Antibody recognition of a defensin

A leucine in a loop of the target, a eukaryotic defensin, offers a hydrophobic foothold on a surface otherwise rich in glutamates, serines and threonines. The binder is an antibody Fv, and its heavy and light chains both reach this leucine in the starting design. Every structure and every effect on binding described here comes from computation, and none from experiment.

Target sequence: MQYSIVSRNLIFIIFTFFVSVHMTQAAYNVSFLIGECYGNFHSYVTDCNGSVLFDEGFRDCSRGNYLFQWYDAPSLYCVHAYPQIEPKTNRYIQYTNVNACLEIEGSELSYTITDLPDQIGHCWEP

Starting design: VH: EVKLVESGGGLVKPGGSLKLSCAASGFNFDDYLMSWVRQTPEKRLEWVVSIKHDLPLPYLDSVKGRFTVSRDNARNILYLQMTSLRSEDTAMYFCARYKIEEQPDDEKQMVWGAGTSVTVSS VL: DVLMTQTPLSLPVSLGDQASISCRSSQTLQTRSGENFLDWFLQKPGQSPKLLIYKASNRASGVPDRFSGSGSGTDFTLKISRVEAEDLGVYYCFQDKKEIPTFGGGTKLEIK

Backbone model:
């Protein structure tokens, strides 16, 4: 019983430390710009394995400059978007050990998301 | 086999009304955005409206307020209620299953019916 | 709405000729990544429109390699290297990226 309790606490401490170290050491920034865009889009971030890390929800992309900005992305992540009318057209971009600057353009009928690595300065200014 | 069969067209006087129907079969109707597209006698193609579930996308400006799209997902029928018809509404009206993505997969390609003719004249 | 202007409106050709059809949009169809969201459709006599070219230059499944698309921004061209009888019909450029979908006015390809 004592050994089992110590083992569980050690595993919990190691897991908590690993998660904490992982989050503090691999914090990347995501800026998802709105280009010329029309309609309601759901945007979110996953671990590229189906687990949602951040979820902005639906936004009218005809207004504002960003779908979202988020500052806690891990070393591997996928940035997703899909239109309200057709979730099956979900698109994503995978990122590894980098900040993300990307943009949505188009309509709920036909849209694209585009990586903009050469425009990082523009992505972080309102 | 995907089938889209339009009906309800005909000859009508200006100011009149018609309700078009499109019977769909061979696919899971609820899963697709459905559209009305018309072709004028001059062979111009005009996108009229699209709808998924009960959420229509914006209408062609010239038909706003006069046309209403709806669908009965239990019976796999797409409708277009047309009112205050004008001579410029004369066209072949196509029912279309909208594409999902720009890819060569046949399921993701636009599928059109044969159309139903609407003639608006005195 | 995006205005799509096609030229010519009618294009009479002999079999085996090269054909060239132009489409000009009132707004750019090019994204910042350089992709061009313009499609080409062919409507053969008595048929519904069929996709030929997507994203300006990519042939749809089953489309012969004598069809090629080019252009960027606001100016696009469809070429047929050797016209065959099965190529008769009306060609439309199309966009669904900006506002509602819009078509060009059409180009009728017909044999002299």
């Amino acid at each position: 019983m004592q050994y089992s309790i110590v083992s569980r606490n050690l595993i919990f401490i190691i897991f908590t430390f690993f998660v904490s170290v992982h989050m503090t050491q691999a914090a990347y920034n995501v800026s998802f710009l709105i280009g010329e865009c029309y309609g309601n889009f759901h945007s979110y971030v996953t671990d590229c394995n189906g687990s949602v890390l951040f979820d902005e929800g639906f936004r009218d992309c005809s207004r504002g400059n960003y779908l979202f900005q988020w500052y806690d992305a891990p070393s591997l992540y996928c940035v997703h978007a899909y239109p309200q009318i057709e979730p099956k057209t979900n698109r994503y971009i995978q990122y590894t050990n980098v900040n993300a600057c990307l943009e949505i353009e188009g309509s709920e009928l036909s849209y694209t998301i585009t990586d903009l690595p050469d425009q990082i300065g523009h992505c972080w200014e309102p | 086999e995907v089938k889209l069969v339009e009906s309800g067209g005909g000859l009508v006087k200006p100011g009149g009304s018609l309700k078009l129907s499109c019977a769909a079969s061979g696919f899971n109707f609820d899963d697709y955005l459905m559209s009305w597209v018309r072709q004028t006698p001059e062979k111009r193609l005009e996108w009229v409206v699209s709808i998924k579930h009960d959420l229509p996308l914006p209408y062609l400006d010239s038909v706003k307020g006069r046309f209403t799209v709806s669908r009965d997902n239990a019976r796999n029928i797409l409708y277009l209620q047309m009112t205050s018809l004008r001579s410029e509404d004369t066209a072949m009206y196509f029912c279309a299953r909208y594409k999902i993505e720009e890819q060569p997969d046949d399921e993701k390609q636009m599928v059109w019916g044969a159309g139903t003719s609407v003639t608006v004249s005195s | 709405d995006v205005l799509m202007t096609q030229t010519p409106l009618s294009l009479p050709v002999s079999l085996g000729d090269q054909a060239s059809i132009s489409c000009r949009s009132s707004q750019t169809l090019q994204t910042r990544s350089g992709e061009n969201f313009l499609d080409w459709f062919l409507q053969k006599p008595g048929q519904s429109p069929k996709l030929l070219i997507y994203k300006a230059s990519n042939r749809a499944s089953g489309v012969p390699d004598r069809f090629s698309g080019s252009g960027s921004g606001t100016d696009f061209t469809l070429k047929i290297s050797r016209v065959e009888a099965e190529d008769l019909g009306v060609y439309y450029c199309f966009q669904d990226k900006k506002e509602i979908p819009t078509f060009g006015g059409g180009t009728k390809l017909e044999i002299k």

Binder residues carry the prefix H: or L: for the heavy or light chain and are numbered sequentially along each chain, without an antibody numbering scheme. Target residues have no prefix. The leucine is L109. The heavy chain covers it and the loop around I85, while the light chain extends over the strands bearing E103, E105, T112 and T114 and out to E36 and Y38. Each step is compared with the parent sequence, the best design up to that point.

Step 1. L:K98H replaces a CDR-L3 lysine that lies against E36 and forms a salt bridge with it. The variant is predicted to bind more tightly and becomes the parent sequence. The histidine gives up the salt bridge but packs against both E36 and Y38. Elsewhere, L:F37 settles on S110 and Y111 and L:E35 hydrogen-bonds to T112, while L:K97 loses its hold on G106 and the E105 backbone. A compact side chain may suit this spot better than a long, flexible cation, although the gain could also come from the shifts around it.

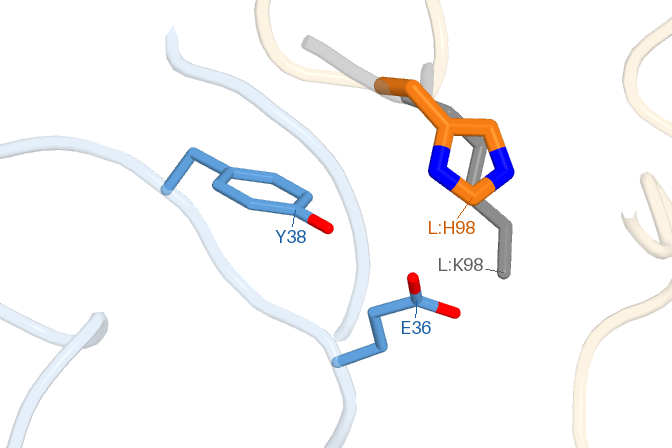
L:K98H beside E36 and Y38, with the old side chain gray, the new one orange and target residues blue, as in all the close-ups. Only one of the repeated predictions is pictured each time, with dashes for its possible hydrogen bonds; the description keeps to bonds found in a majority of the models.

Step 2. L:P101F puts an aromatic ring in place of a CDR-L3 proline that rests on L109. Predicted binding is much weaker, and the parent sequence stays. No reliable pose emerges, so the new contacts are unknown. Phenylalanine may be too large for the space, or the loop may depend on proline's constrained backbone.

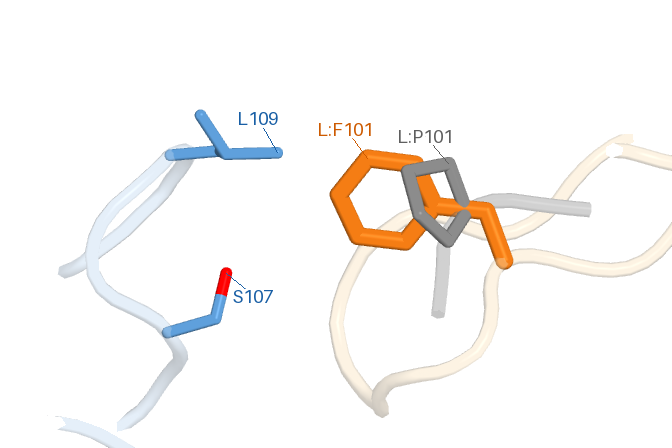
L:P101F with S107 and L109.

Step 3. L:K55R alters a CDR-L2 lysine that sits close to the like charge of R91. The variant is predicted to bind about as tightly as before and is not kept. Arginine leaves a positive charge next to R91, so any repulsion presumably persists.

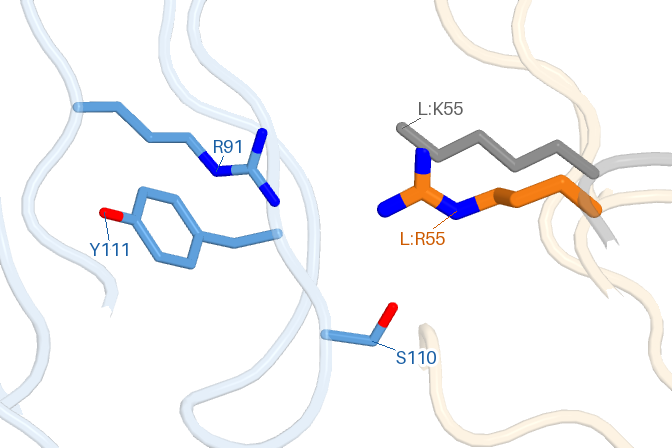
L:K55R with R91, S110 and Y111.

Step 4. H:L33M/H:I100L changes a CDR-H1 leucine that packs on I85 and L109 and a CDR-H3 isoleucine that touches K88. The pair is predicted to bind far more weakly and is discarded. Methionine keeps the same partners, and the new leucine lies against E86 instead of K88. These contacts do little to explain so large a loss. Side-chain shape may matter even when hydrophobic character is preserved, but the two mutations cannot be judged separately.

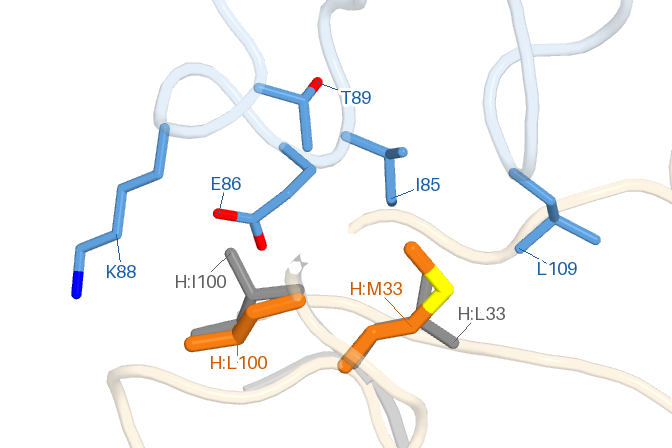
H:L33M/H:I100L with I85, E86, K88, T89 and L109.

Step 5. H:K52I replaces a CDR-H2 lysine that packs on I85, hydrogen-bonds to its backbone and forms a salt bridge with E86. The model has this variant binding much more weakly, and it is dropped. Isoleucine retains only the packing, and nearby H:L55 loses contact with Q84. Lysine probably fits because it does two jobs: its hydrocarbon stem lies on I85 while its charged tip satisfies polar groups that isoleucine cannot.

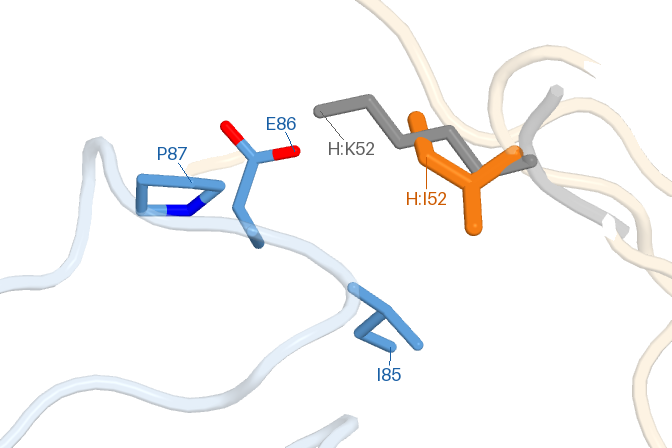
H:K52I with I85, E86 and P87.

Step 6. L:P101M returns to the proline on L109, this time with a flexible side chain. The variant is predicted to bind more weakly, so proline remains. Methionine still reaches L109, but L:D96 no longer does. Taken with step 2, this suggests that the position needs proline's small size or rigidity, and that hydrophobicity alone is not enough.

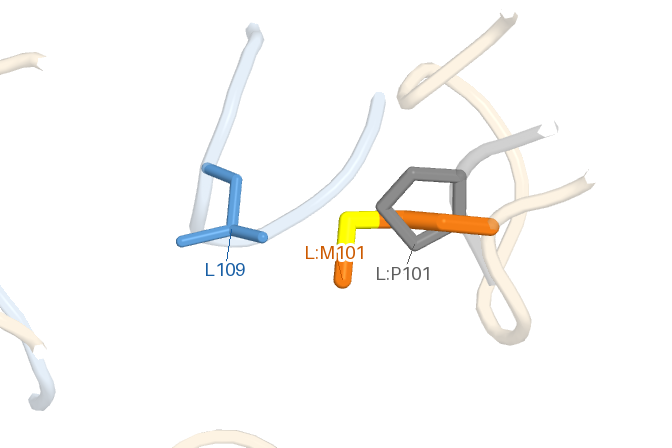
L:P101M with L109.

Step 7. L:S33T adds a methyl group to a CDR-L1 serine in contact with T114. Weaker binding is predicted, and the mutation is set aside. Threonine still meets T114, but the adjacent L:R32 stops packing against E103. The branched side chain may nudge the loop enough to disturb its neighbor.

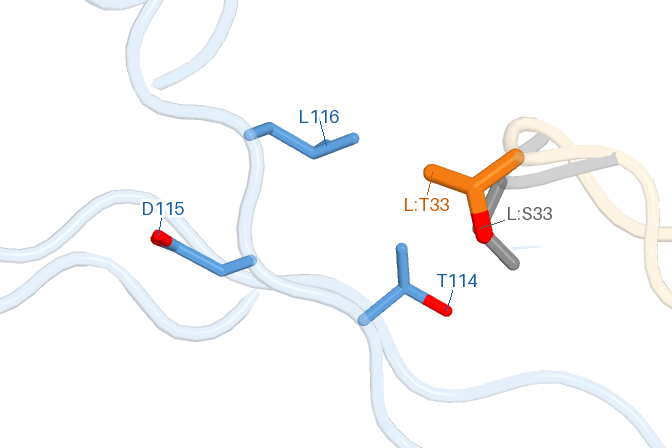
L:S33T with T114, D115 and L116.

Step 8. H:E101Q/L:F37P neutralizes a CDR-H3 glutamate that has no consistent target contact and removes a CDR-L1 ring lying across S110, Y111 and T112. This variant is predicted to bind more tightly, and both mutations enter the parent sequence. The glutamine only grazes T89 and R91, and the proline only grazes S110. CDR-H3, however, engages more closely, with H:I100 now packing on T89 and L109 and H:P104 on R91. In exchange, H:L33 leaves L109, L:S33 leaves T114, and L:E35 loses its hydrogen bond to T112. The benefit plausibly comes from a reseating of the loops, though neither mutation can be credited alone.

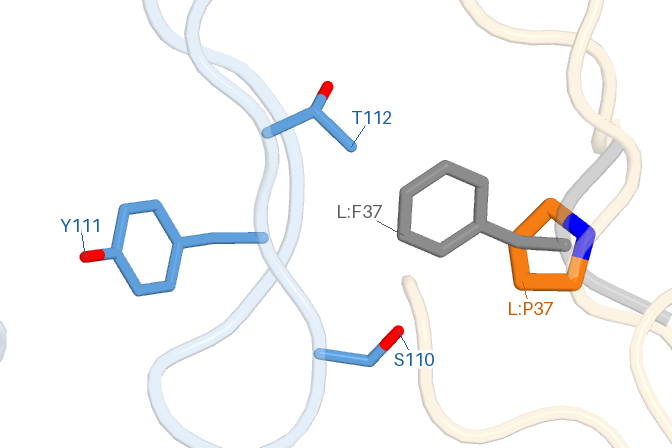
L:F37P, one of the two mutations in this step, with S110, Y111 and T112.

Step 9. L:R32K changes a CDR-L1 arginine that packs on E103, T114 and L116, forms a salt bridge with E103 and hydrogen-bonds through its backbone to E105. The lysine variant is predicted to bind more tightly and is carried forward. All these interactions survive, and L:S33 regains T114. The smaller charged head may let the loop lie closer to the strands while still pairing with E103.

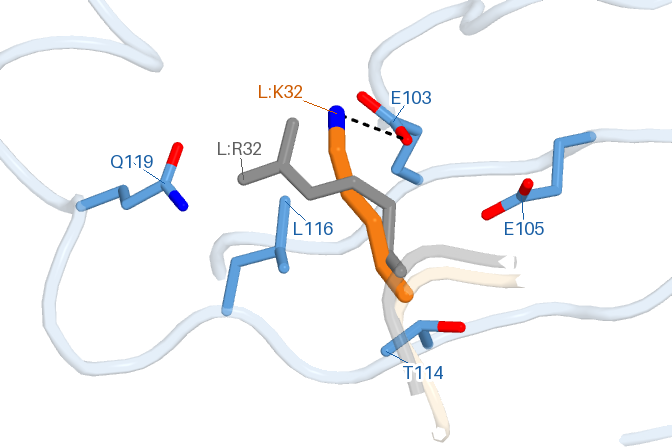
L:R32K with E103, E105, T114, L116 and Q119.

Step 10. L:H98T replaces the histidine from step 1, which in the current parent sequence hydrogen-bonds to E36. Predicted binding is essentially unchanged, and histidine is retained. Threonine packs on Y38, while L:Q27 takes over hydrogen bonding to E36. L:S33 gains a backbone hydrogen bond to T114 and L:E35 meets T112, but L:K97 loses its salt bridge with E105. The exchanges appear to cancel, which suggests that a compact polar residue serves here even without a ring.

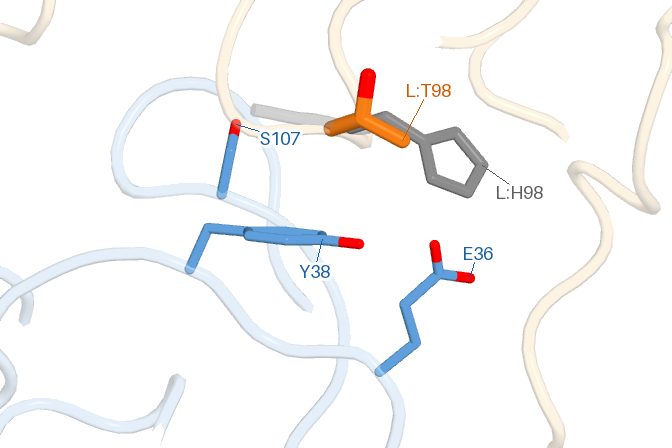
L:H98T with E36, Y38 and S107.

Step 11. H:Y98M/L:K32L replaces a CDR-H3 tyrosine that just brushes L109, together with the lysine paired with E103. The combination is predicted to bind much more weakly and is not adopted. Methionine packs on L109. Leucine keeps the packing on E103 and T114 and the backbone hydrogen bond to E105, but loses L116 and the salt bridge. Covering E103 without a countercharge is a likely cost, although the heavy-chain mutation may contribute too.

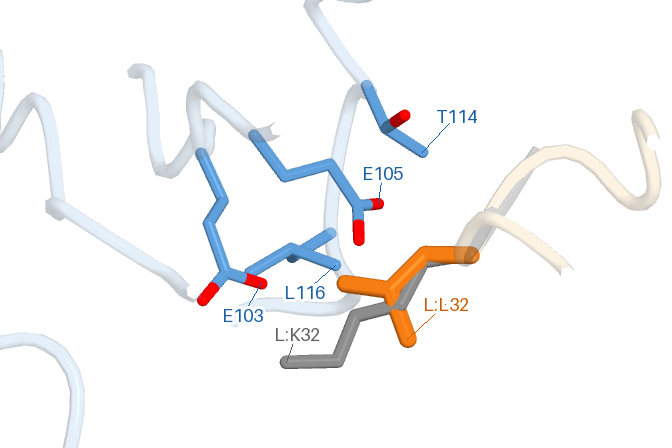
L:K32L, one of the two mutations in this step, with E103, E105, T114 and L116.

Step 12. H:Q101Y/L:E99W introduces aromatic rings at the glutamine that grazes T89 and R91 and at a CDR-L3 glutamate that lies against Y38. Far weaker binding is predicted, leaving the parent sequence in place. The complex cannot be modelled with confidence. Either ring might crowd the interface, but there are no dependable contacts to show which, if either, does.

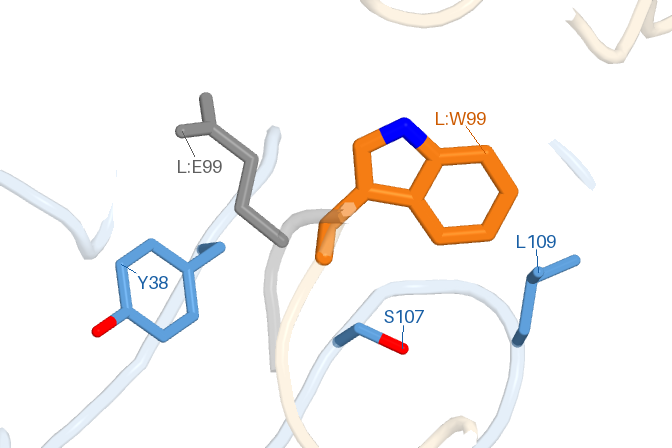
L:E99W with Y38, S107 and L109, shown by laying the variant onto the pose of the parent sequence.

Step 13. H:Q103N shortens a CDR-H3 glutamine that makes only glancing contact with R91. The variant is predicted to bind more weakly and is discarded. Asparagine has no stable target contact, and the loop loses what it gained in step 8: H:I100 leaves T89 and L109, and H:P104 leaves R91. New packing by H:Y98 and L:P101 on L109 and by L:H98 on Y38 does not appear to compensate. The glutamine may matter mainly by supporting the shape of its loop.

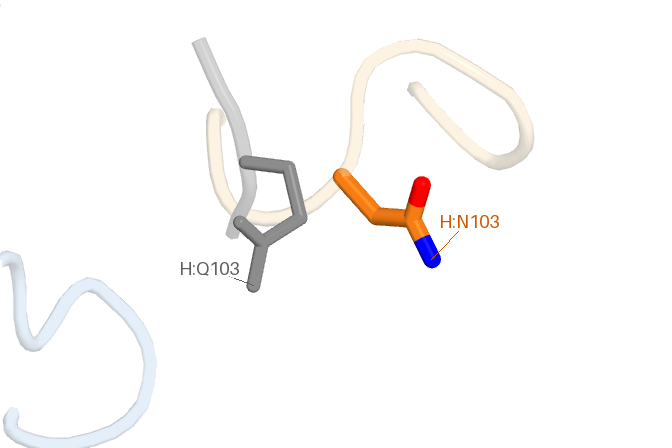
H:Q103N, with no target residue near enough to be drawn.

Step 14. H:P104D places an acid at the CDR-H3 proline that packs on R91. The prediction is for about the same binding, and proline stays. Aspartate forms a salt bridge with R91, and L:H98 picks up Y38. The charge pair may only repay the lost packing and the cost of stripping water from the two charges.

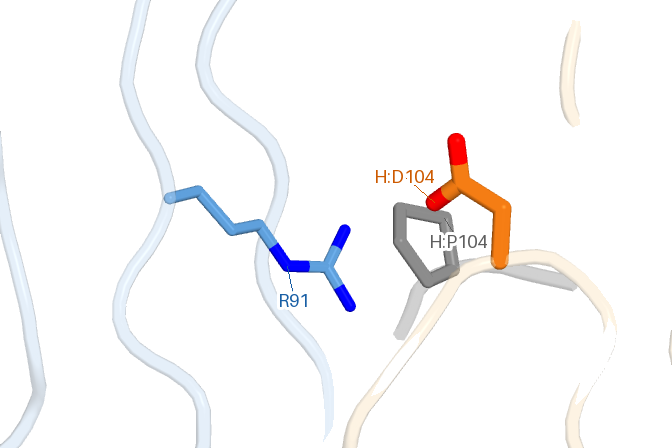
H:P104D with R91.

Step 15. H:L57W/L:Q27L enlarges a CDR-H2 leucine that packs on I85, E108 and L109 and replaces a CDR-L1 glutamine at the fringe of E36. The variant is predicted to bind far more weakly, and neither mutation is kept. Tryptophan retains the old partners and adds S107, while the new leucine remains marginal to E36. H:Y98 and L:P101 gain L109, but H:I100 loses T89 and L109, and H:E102 loses K88. The large ring may displace CDR-H3, though its effect is not isolated.

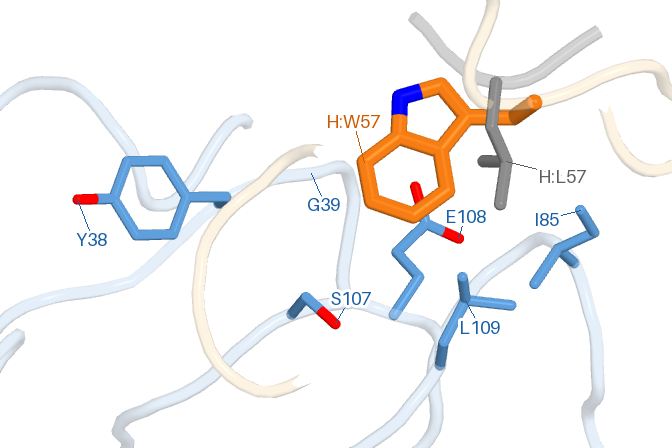
H:L57W, one of the two mutations in this step, with Y38, G39, I85, S107, E108 and L109.

Step 16. H:Y98W/H:I100R changes the tyrosine that brushes L109 and the isoleucine that packs on E86, T89 and L109. Binding is again predicted to be much weaker, and the parent sequence stands. Tryptophan finds no lasting contact. Arginine touches only E86, with no salt bridge. Lost packing on T89 and L109 is a plausible cause, but here, as in steps 4 and 11, these positions change only alongside another mutation.

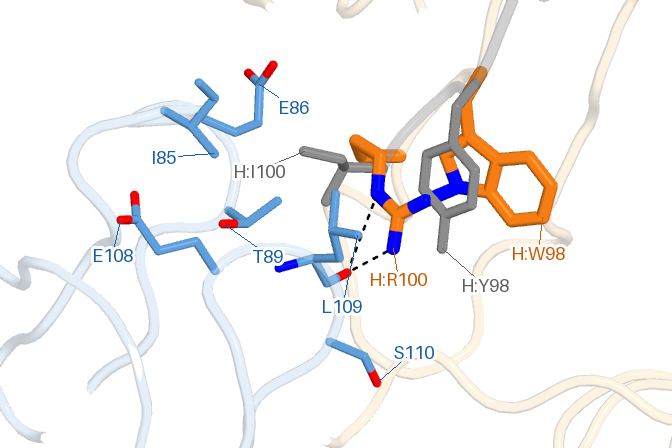
H:Y98W/H:I100R with I85, E86, T89, E108, L109 and S110.

The best design is the parent sequence established in step 9, carrying H:E101Q and L:R32K/L:F37P/L:K98H. It is predicted to bind far more tightly than the starting design, and its interface is modelled with confidence.

Final design: VH: EVKLVESGGGLVKPGGSLKLSCAASGFNFDDYLMSWVRQTPEKRLEWVVSIKHDLPLPYLDSVKGRFTVSRDNARNILYLQMTSLRSEDTAMYFCARYKIQEQPDDEKQMVWGAGTSVTVSS VL: DVLMTQTPLSLPVSLGDQASISCRSSQTLQTKSGENPLDWFLQKPGQSPKLLIYKASNRASGVPDRFSGSGSGTDFTLKISRVEAEDLGVYYCFQDKHEIPTFGGGTKLEIK

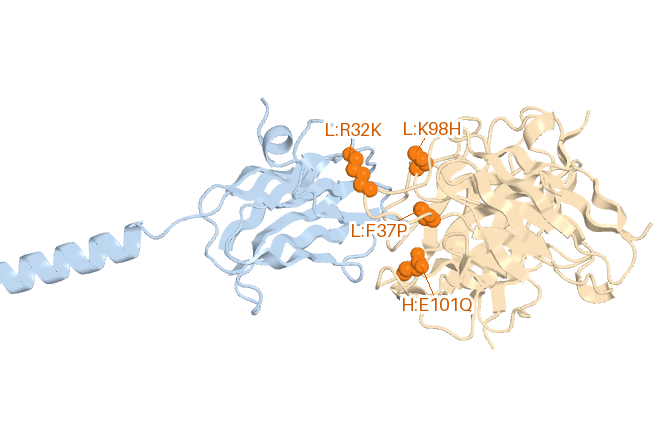
The final complex, with the target pale blue, the binder pale orange and the side chains that differ from the start as orange spheres.

Against this defensin, the predictions favor medium-sized aliphatic side chains over I85 and L109, supplied by H:L33, H:L57 and H:I100, although the evidence on them comes from paired mutations. Around this patch they favor positive charges matched to the glutamates. H:K52 at E86 has the clearest support, and at E103 L:K32 does better than arginine. L:K97 pairs with E105 and, with L:D96, hydrogen-bonds through its backbone to S107. Compact polar residues suit the rest of the light-chain surface: histidine or threonine at L:98 near E36 and Y38, and serine at L:33 against T114.

The predictions also favor keeping L:P101 and H:Q103, which make little direct contact in the final design and may shape their loops. They argue against replacing the lysines at H:52 and L:32 with hydrophobic residues, and against adding aromatic bulk, since every variant with a new phenylalanine, tyrosine or tryptophan is predicted to bind much more weakly. An extra salt bridge is no guarantee of improvement: the one made to R91 from H:104 brings no predicted gain.